The target is YxjI from Bacillaceae.

Target sequence: MVKQTLFVSDNFFSAGRTDIFNDAQEKVGEINLKSIFSAELDVLNMDGETIVNGRFPFLSRRWIVAGSRGEEIGELKARLAFFSKKYEYSTADGRIFEIESEAFSNLYIMYDENRNEAGRFEKISGFFSSPAFQLTSFDEGLDIYEFIAVVMGVNAIQKAERNTRNAAH

Starting binder sequence: NPMILYLIIKKITILAILNALENEIDKIQEKASKGDKKAMKKLKKLIVEVDYLDDKLDKLNKEYEKEVKKAAQ

Modelled complex:
């Protein structure tokens, strides 16, 4: 089992660049939220190269996670269940994860098919004397940068649902 | 390009139907959660219809992307 931990500032839902730090407080990459409207983002390495991309295709309800060459590596969708809405991330190599989040909250947890915690994204206090989010990956097959794109996708789906309901009224 | 316009209209139409179905689901969710058998039966049918239309929208999205690439050549 491999554990990896990264940190981002609490402004990562804002358009523009957000730095990614390791537990030694060294910058190791950045998130570039290209547009609040589209929610499209890149996760970049220190050379400015795209590690992963997250986006909605035009008039689509699926969030696509793409790798460094633009290849689709997974897709995220909301699934209606009998009493709830679930968020399901399906990878190109056939793995399925379920993401739980608390109401636009400070916590996202990703579970594998066996309900083992594969990743966690949670708000913390005290990183550089300011609020931040901590990302932890526990799954060898789930890239922590890919996990960032998945979390951003859950947030984007939730925002799109709110906007659609408001426009309908 | 008339094919692209046709695909956009179909995608918008399906999205509108999906929104209406999800609003209906919201209206009956509480009765179904309390065990109302008519509400439970209707909820199951609505979820199946949503899944079907989501799959149809996905196919249209793929066709749309193909047509956009063709038009850009």
């Amino acid at each position: 089992m491999v554990k990896q931990t990264l940190f981002v500032s609490d402004n990562f839902f804002s358009a523009g660049r957000t730095d990614i730090f390791n537990d030694a407080q060294e910058k190791v990459g950045e998130i570039n939220l290209k547009s609040i409207f589209s929610a499209e983002l890149d996760v970049l390495n220190m050379d400015g190269e795209t590690i992963v991309n997250g986006r909605f295709p035009f008039l689509s309800r699926r969030w696509i996670v793409a790798g460094s060459r633009g290849e689709e590596i997974g897709e995220l969708k909301a699934r209606l269940a009998f009493f709830s809405k679930k968020y399901e991330y399906s990878t190109a190599d056939g793995r399925i994860f379920e993401i739980e989040s608390e109401a636009f909250s400070n916590l996202y947890i990703m579970y594998d098919e066996n309900r083992n915690e594969a990743g966690r994204f949670e708000k913390i206090s005290g990183f550089f004397s300011s609020p931040a989010f901590q990302l932890t990956s526990f799954d060898e097959g789930l890239d922590i940068y890919e996990f960032i794109a998945v979390v951003m996708g859950v947030n984007a789906i939730q925002k799109a649902e709110r906007n659609t309901r408001n426009a309908a009224h | 390009n008339p094919m692209i316009l046709y695909l956009i209209i179909k995608k918008i139409t399906i999205l509108a139907i999906l929104n209406a179905l999800e609003n209906e689901i919201d209206k009956i969710q509480e009765k179904a959660s309390k065990g109302d058998k008519k509400a439970m039966k209707k909820l199951k049918k609505l979820i199946v219809e949503v899944d079907y239309l989501d799959d149809k929208l996905d196919k249209l999205n793929k066709e749309y992307e193909k047509e956009v690439k063709k038009a850009a050549q």

All structures and binding outcomes described here are computed, not measured.

As a variant of the starting design, E22Y is predicted to be a weaker binder of the target. E22, in the binder's first helix, forms a salt bridge with target R61. Tyrosine still hydrogen-bonds to R61 and lies against it and target L80, but binder L18 loses its contact with the arginine. The added packing apparently does not make up for the lost charge pairing and neighboring contact, and E22 is retained.

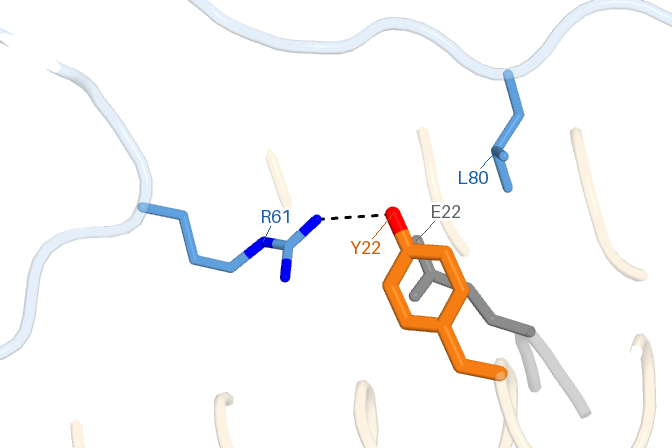
E22Y beside target R61 and L80, with the old side chain in gray, the new one in orange and target residues in blue. Throughout, dashed lines are the polar contacts of just the one model drawn; a bond that most other predictions lack is treated as absent in the text.

For candidate L18N, predicted affinity is lower than that of the starting design. Both side chains at this first-helix position rest against target R61, and binder N19 gains a contact with target T164. A polar amide is probably a poorer partner than leucine for the hydrocarbon stretch of the arginine side chain. The edit is dropped.

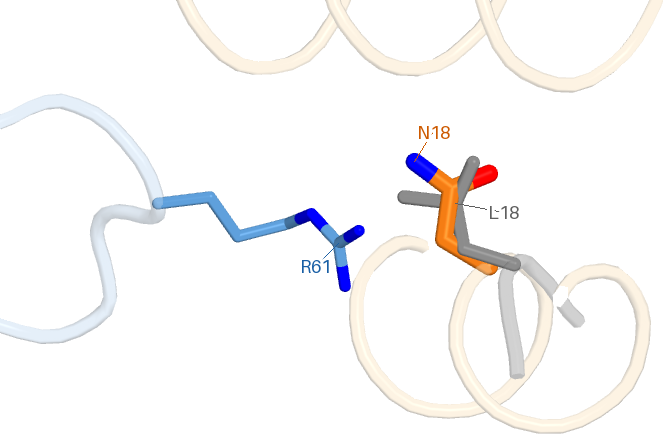
L18N shown with target R61.

L57Y is predicted to be strongly unfavorable for binding. L57 meets target R61 from the binder's second helix, whereas the tyrosine variant cannot be placed with confidence, leaving no reliable new contacts to interpret. The larger ring may be hard to accommodate beside the arginine. L57 stays.

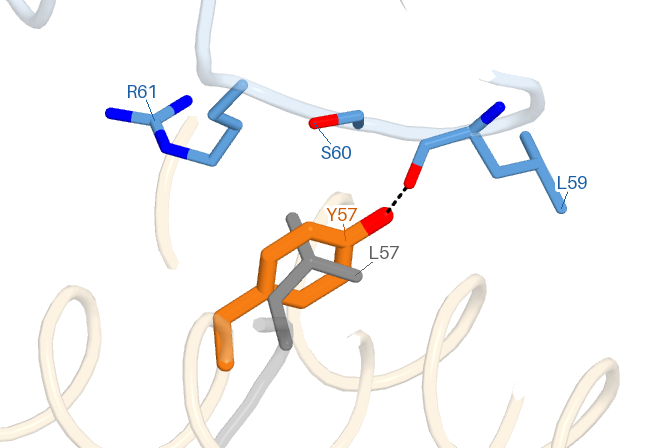
L57Y with target L59, S60 and R61.

For the S33Y variant, the computed strength of binding stays about the same. S33, in the first helix, touches F83 in a target loop. Tyrosine keeps that contact and adds a hydrogen bond to the backbone of target F82, but the extra bond brings no evident benefit. The starting design remains the best design so far.

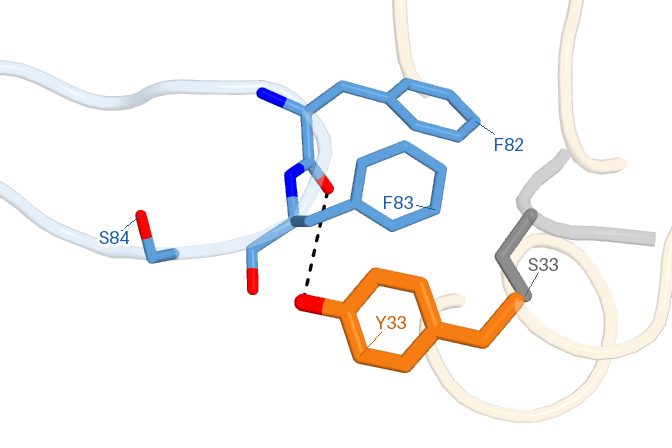
S33Y near target F82, F83 and S84.

If the binder undergoes Q29E, its complex with the target is expected to form about as readily. Q29, also in the first helix, hydrogen-bonds to the backbone of target F82, while glutamate only grazes target F83. The result suggests that this hydrogen bond contributes little. The edit is not carried forward.

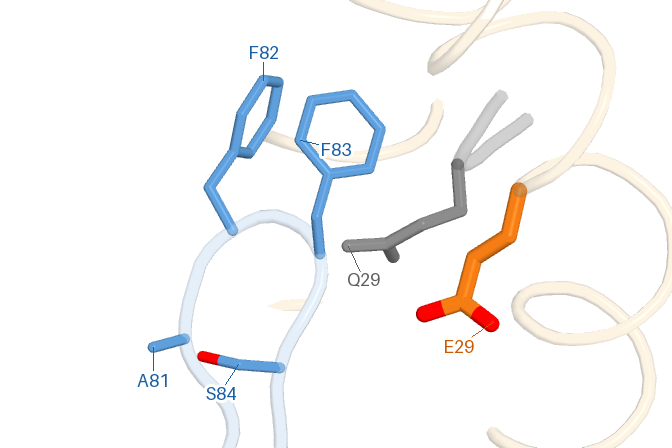
Q29E alongside target A81, F82, F83 and S84.

Following I47F, the target is predicted to be bound about as well as by the best design so far. I47, in the second helix, sits against target L80 and F82, and phenylalanine reaches A81 as well. This nonpolar patch seems to accept a larger hydrophobic side chain without rewarding it, and I47 is kept.

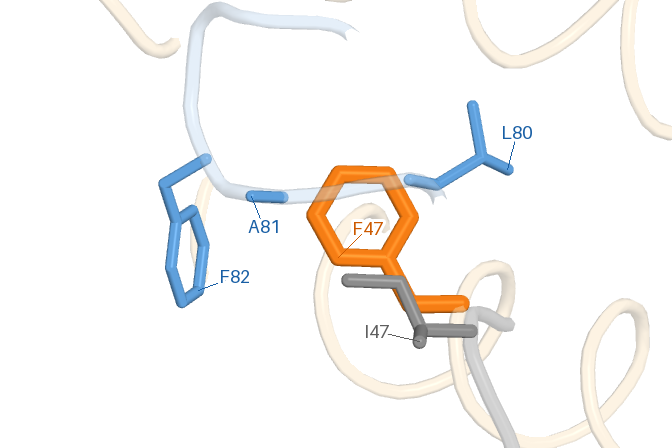
I47F with target L80, A81 and F82.

Y64K makes the best design so far a weaker binder in the prediction. The ring of Y64, in the second helix, lies against target F58, which lysine hardly reaches. Binder I8 also loses contact with F58, and binder N61 no longer packs against target S60. The aromatic ring plausibly helps seat both helices on this target loop, a role that a flexible, charged side chain fills poorly. Y64 is retained.

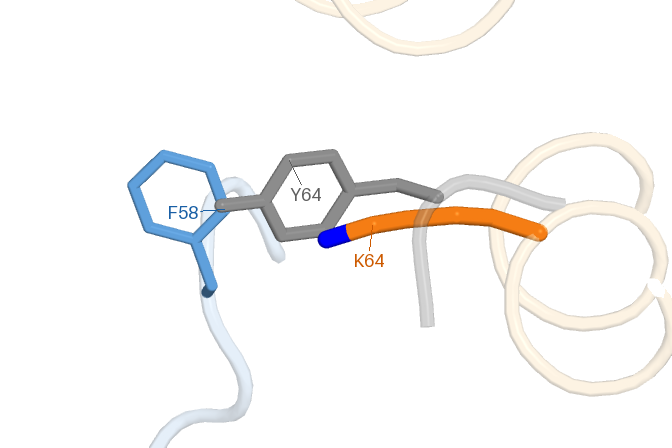
Y64K beside target F58.

Candidate I8D+L43I+K44R has lower modelled affinity than the best design so far. In the first helix, I8 packs against target F58, whereas aspartate only skims F58 and L59. In the second helix, I43 preserves the leucine's contact with target F82, but R44 keeps little of the lysine's. Elsewhere, binder S33 leaves target F83 and binder N19 meets target T164. Placing a charge beside nonpolar side chains is a likely cost, although the effects of the edits cannot be separated. None is kept.

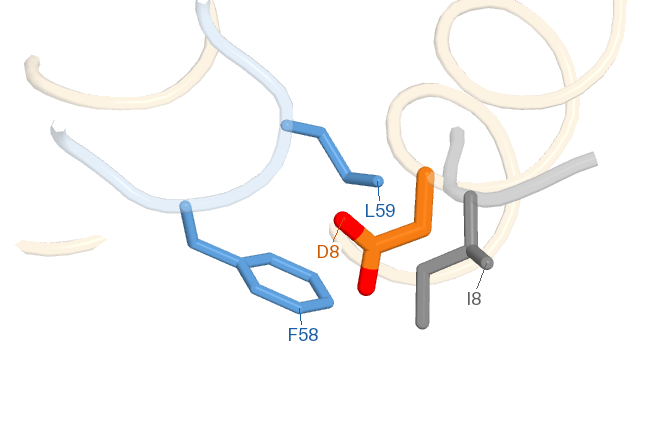
The I8D edit with target F58 and L59.

L18Y is computed to be unfavorable for binding. Tyrosine maintains the leucine's packing against target R61 and adds a hydrogen bond to it, while binder E22 gains a salt bridge with target K85. These contacts do not explain the decline. Taken with L18N, the result suggests that position 18 prefers an aliphatic side chain to one bearing a polar group, and the edit is discarded.

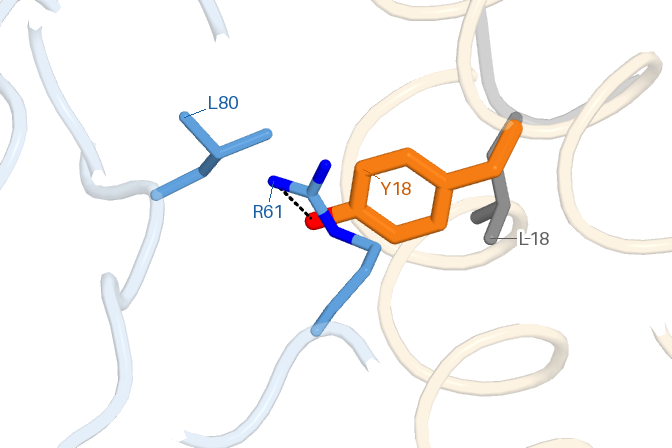
L18Y next to target R61 and L80.

For the K11V+M40V+V50I variant, the predicted strength of binding holds roughly steady. In the first helix, V11 still touches target L59 but lacks the lysine's hydrogen bond to the backbone of target F58. In the second, V40 gives up most of the methionine's contact with target F82, and I50 meets target L80 as valine does. Binder N61 gains a hydrogen bond to the backbone of target L59. The losses may be minor or may be offset, and the starting design stays in place.

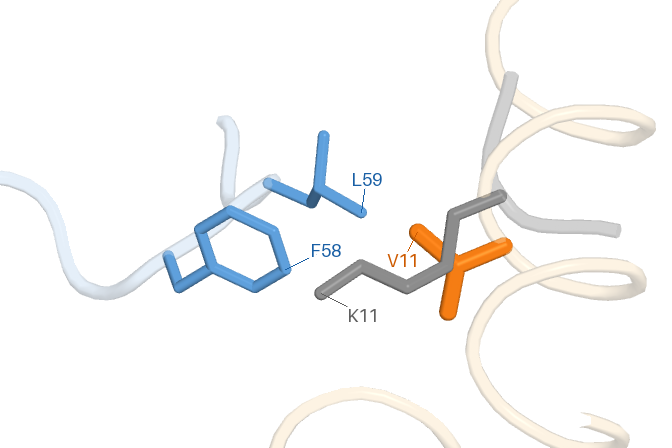
The K11V edit with target F58 and L59.

With S33K in the binder, the complex is predicted to form more readily. Lysine contacts target F83, as serine does, but the surroundings shift: binder Q29 now packs against F83, binder N19 reaches target T164, and binder L43 loses target F82. Lysine's long chain and terminal charge can both suit an aromatic ring, which may explain a gain that the bulk of tyrosine does not bring. This candidate becomes the best design so far.

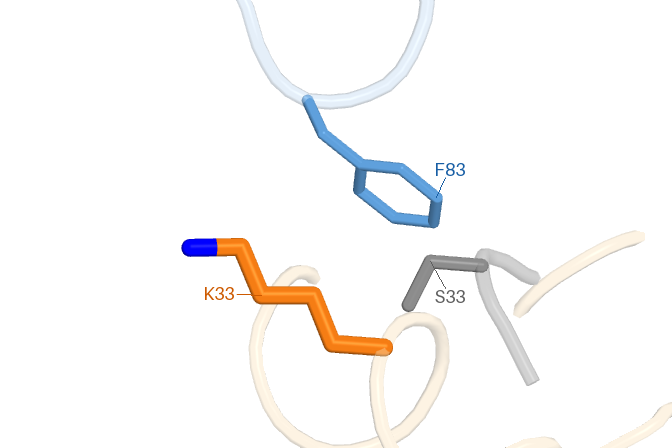
S33K beside target F83.

After Q29M, the target is expected to be bound about as well as by the S33K design. Methionine takes over the glutamine's packing against target F83, while binder L43 regains contact with target F82 and binder K44 loses it. With glutamate also tolerated earlier, position 29 appears fairly indifferent to polarity. Q29 is kept.

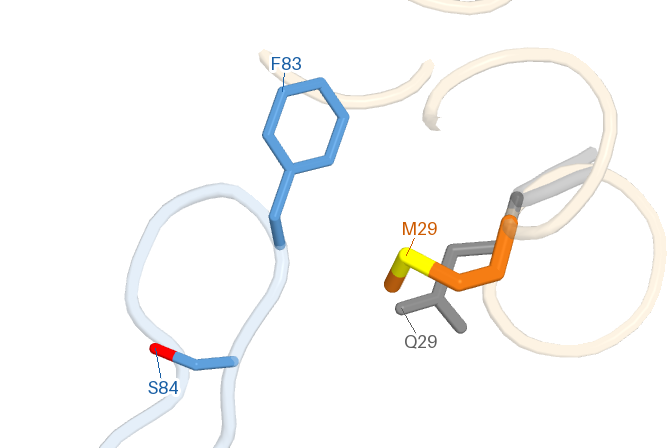
Q29M with target F83 and S84.

Made this time on the S33K design, L57Y is predicted to give a far weaker binder. Tyrosine lies against target R61, as leucine does, and hydrogen-bonds to the backbone of target L59, while binder D54 gains a salt bridge with target R62. However, binder I47 separates from target L80, and binder N61 loses its hydrogen bond to target S60. Losses on either side of position 57 suggest that the ring disturbs the seating of the second helix, consistent with the earlier L57Y result. Leucine again stays.

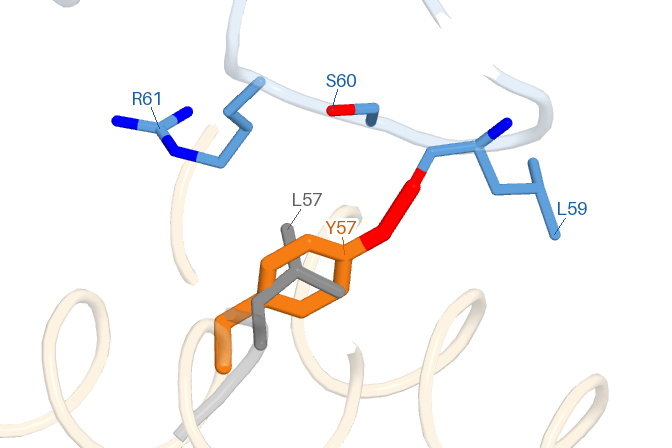
L57Y in the S33K design, with target L59, S60 and R61.

For candidate D58N, computed affinity is higher than that of the best design so far. D58, in the second helix, packs against target R62 and forms a salt bridge with it. Asparagine keeps the packing and hydrogen-bonds to E75 in a target strand. Binder D54 and D55 now form salt bridges with R62, while binder N19 draws back from target T164. A neutral amide probably sits more comfortably than a carboxylate near E75, with the neighboring aspartates still balancing the arginine. D58N is carried forward with S33K.

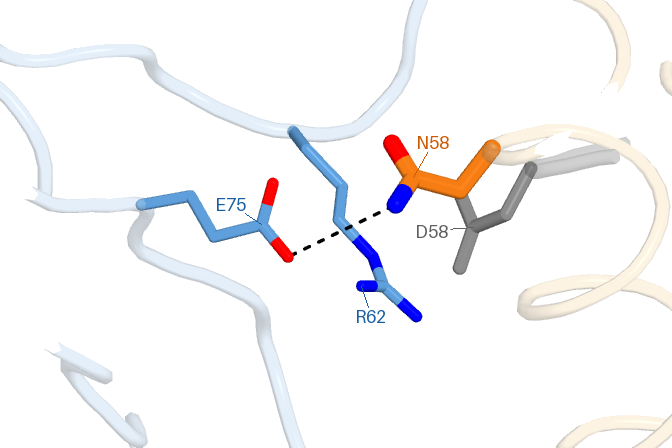
D58N with target R62 and E75.

N19S is predicted to be neutral for binding. At this first-helix position, asparagine and serine both make only glancing contact with target T164, so there seems to be little to gain or lose by shortening the side chain. The S33K+D58N design remains the best so far.

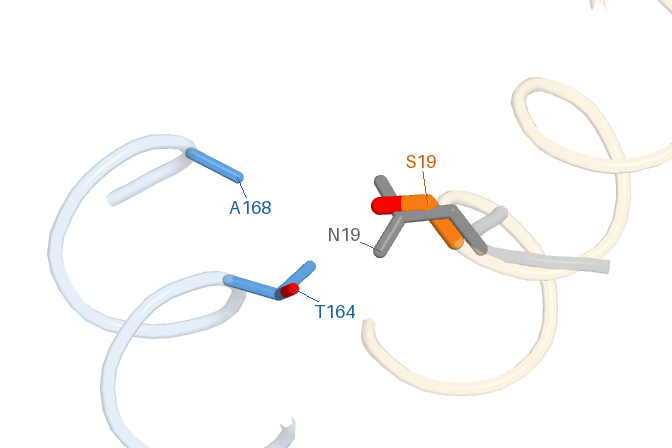
N19S near target T164 and A168.

For the K11T+D26N+E65W variant, the modelled strength of binding is largely unchanged. T11 keeps contact with target L59 but loses the hydrogen bond to the backbone of target F58, and N26, also in the first helix, gives up the salt bridge with target R165. In the second helix, W65 exchanges a salt bridge with target R55 for packing against target P57 and F58. Binder I8 shifts from F58 to L59, and the hydrogen bond from binder N61 moves from target S60 to the F58 backbone. New nonpolar contact may compensate for the polar losses, but no edit is tested alone, and none is adopted.

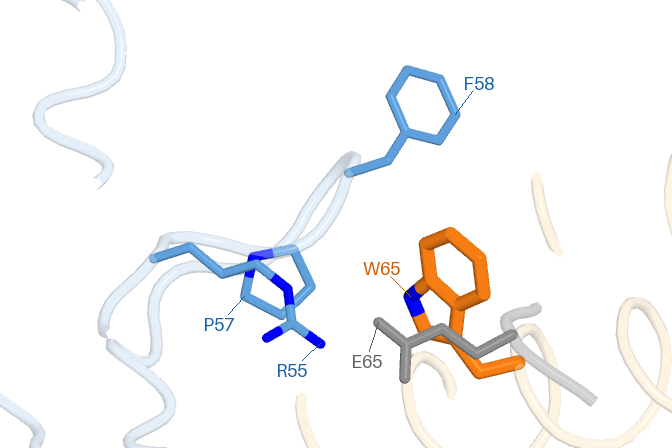
The E65W edit with target R55, P57 and F58.

If the binder takes on L18I+L43Y+N61V, the complex is expected to form more readily. I18 preserves aliphatic contact with target R61. Whereas L43 touches target F82, Y43 lies against target L80 and F83 and hydrogen-bonds to the F83 backbone. V61 loses the asparagine's hydrogen bond to target S60 but packs against both S60 and target P57. Binder M40 and I47 lose contact with F82, and binder D55 loses a salt bridge with target K77. A closer fit to both target loops may underlie the gain, though it cannot be assigned to any single edit. All three edits join the best design so far.

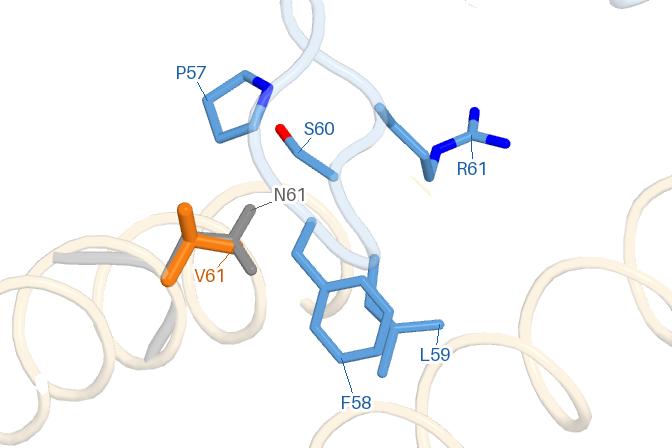
The N61V edit with target P57, F58, L59, S60 and R61.

Following I8W, the target is predicted to be bound less well than by the best design so far. Tryptophan rests against target F58, as isoleucine does, and binder E65 gains contact with target P57. The contacts offer no clear reason for the loss, although the bulky indole may fit this site less well. I8 is retained.

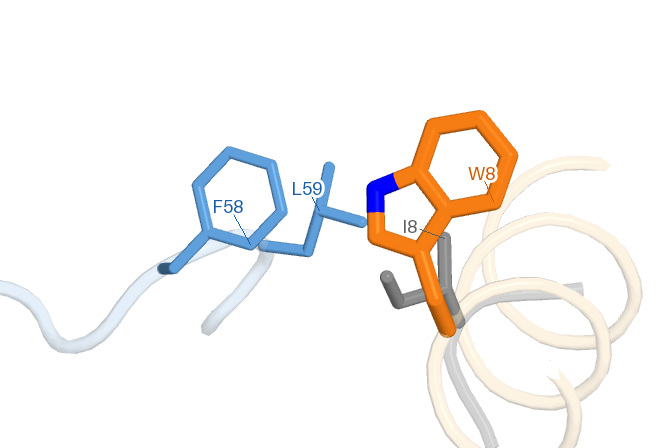
I8W beside target F58 and L59.

The best design overall carries L18I+S33K+L43Y+D58N+N61V. It is predicted to bind far better than the starting design, and its interface is modelled with confidence.

Final binder sequence: NPMILYLIIKKITILAIINALENEIDKIQEKAKKGDKKAMKKYKKLIVEVDYLDDKLNKLVKEYEKEVKKAAQ

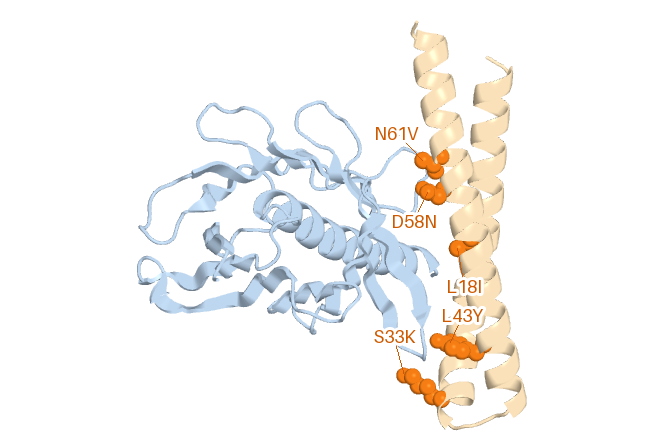
The final complex, with the target in pale blue, the binder in pale orange and side chains that differ from the start as orange spheres.

The predictions favor a binder that surrounds target R61 with aliphatic and acidic side chains. Binder L15, I18 and L57 supply the packing, while E22 and D54 supply salt bridges. Tyrosine is best avoided at positions 18, 22 and especially 57, as is asparagine at 18, even where a new hydrogen bond appears. Nearby, binder D54 and D55 pair with target R62, and neutral asparagine is preferred to aspartate at binder position 58, next to target E75.

The target loop from P57 to S60 is met mainly by nonpolar surface, from binder I8, I12, L15, V61 and the ring of Y64. The predictions favor tyrosine over lysine at 64 and isoleucine over tryptophan at 8, where aspartate is also suspect. Around target L80 and F83, they favor lysine at binder position 33, with hydrophobic support from M40, Y43 and I47. The evidence for I18, Y43 and V61 applies only to the set.

Binder positions 19, 29 and 47 tolerate the substitutions tried, as do 11, 26, 40, 50 and 65 in combination. The final design also has salt bridges from binder D26 to target R165, binder K62 to target E72 and E75, and binder E65 to target R55, but their individual value is untested. The clearest computed preference is for aliphatic packing and complementary charge around target R61.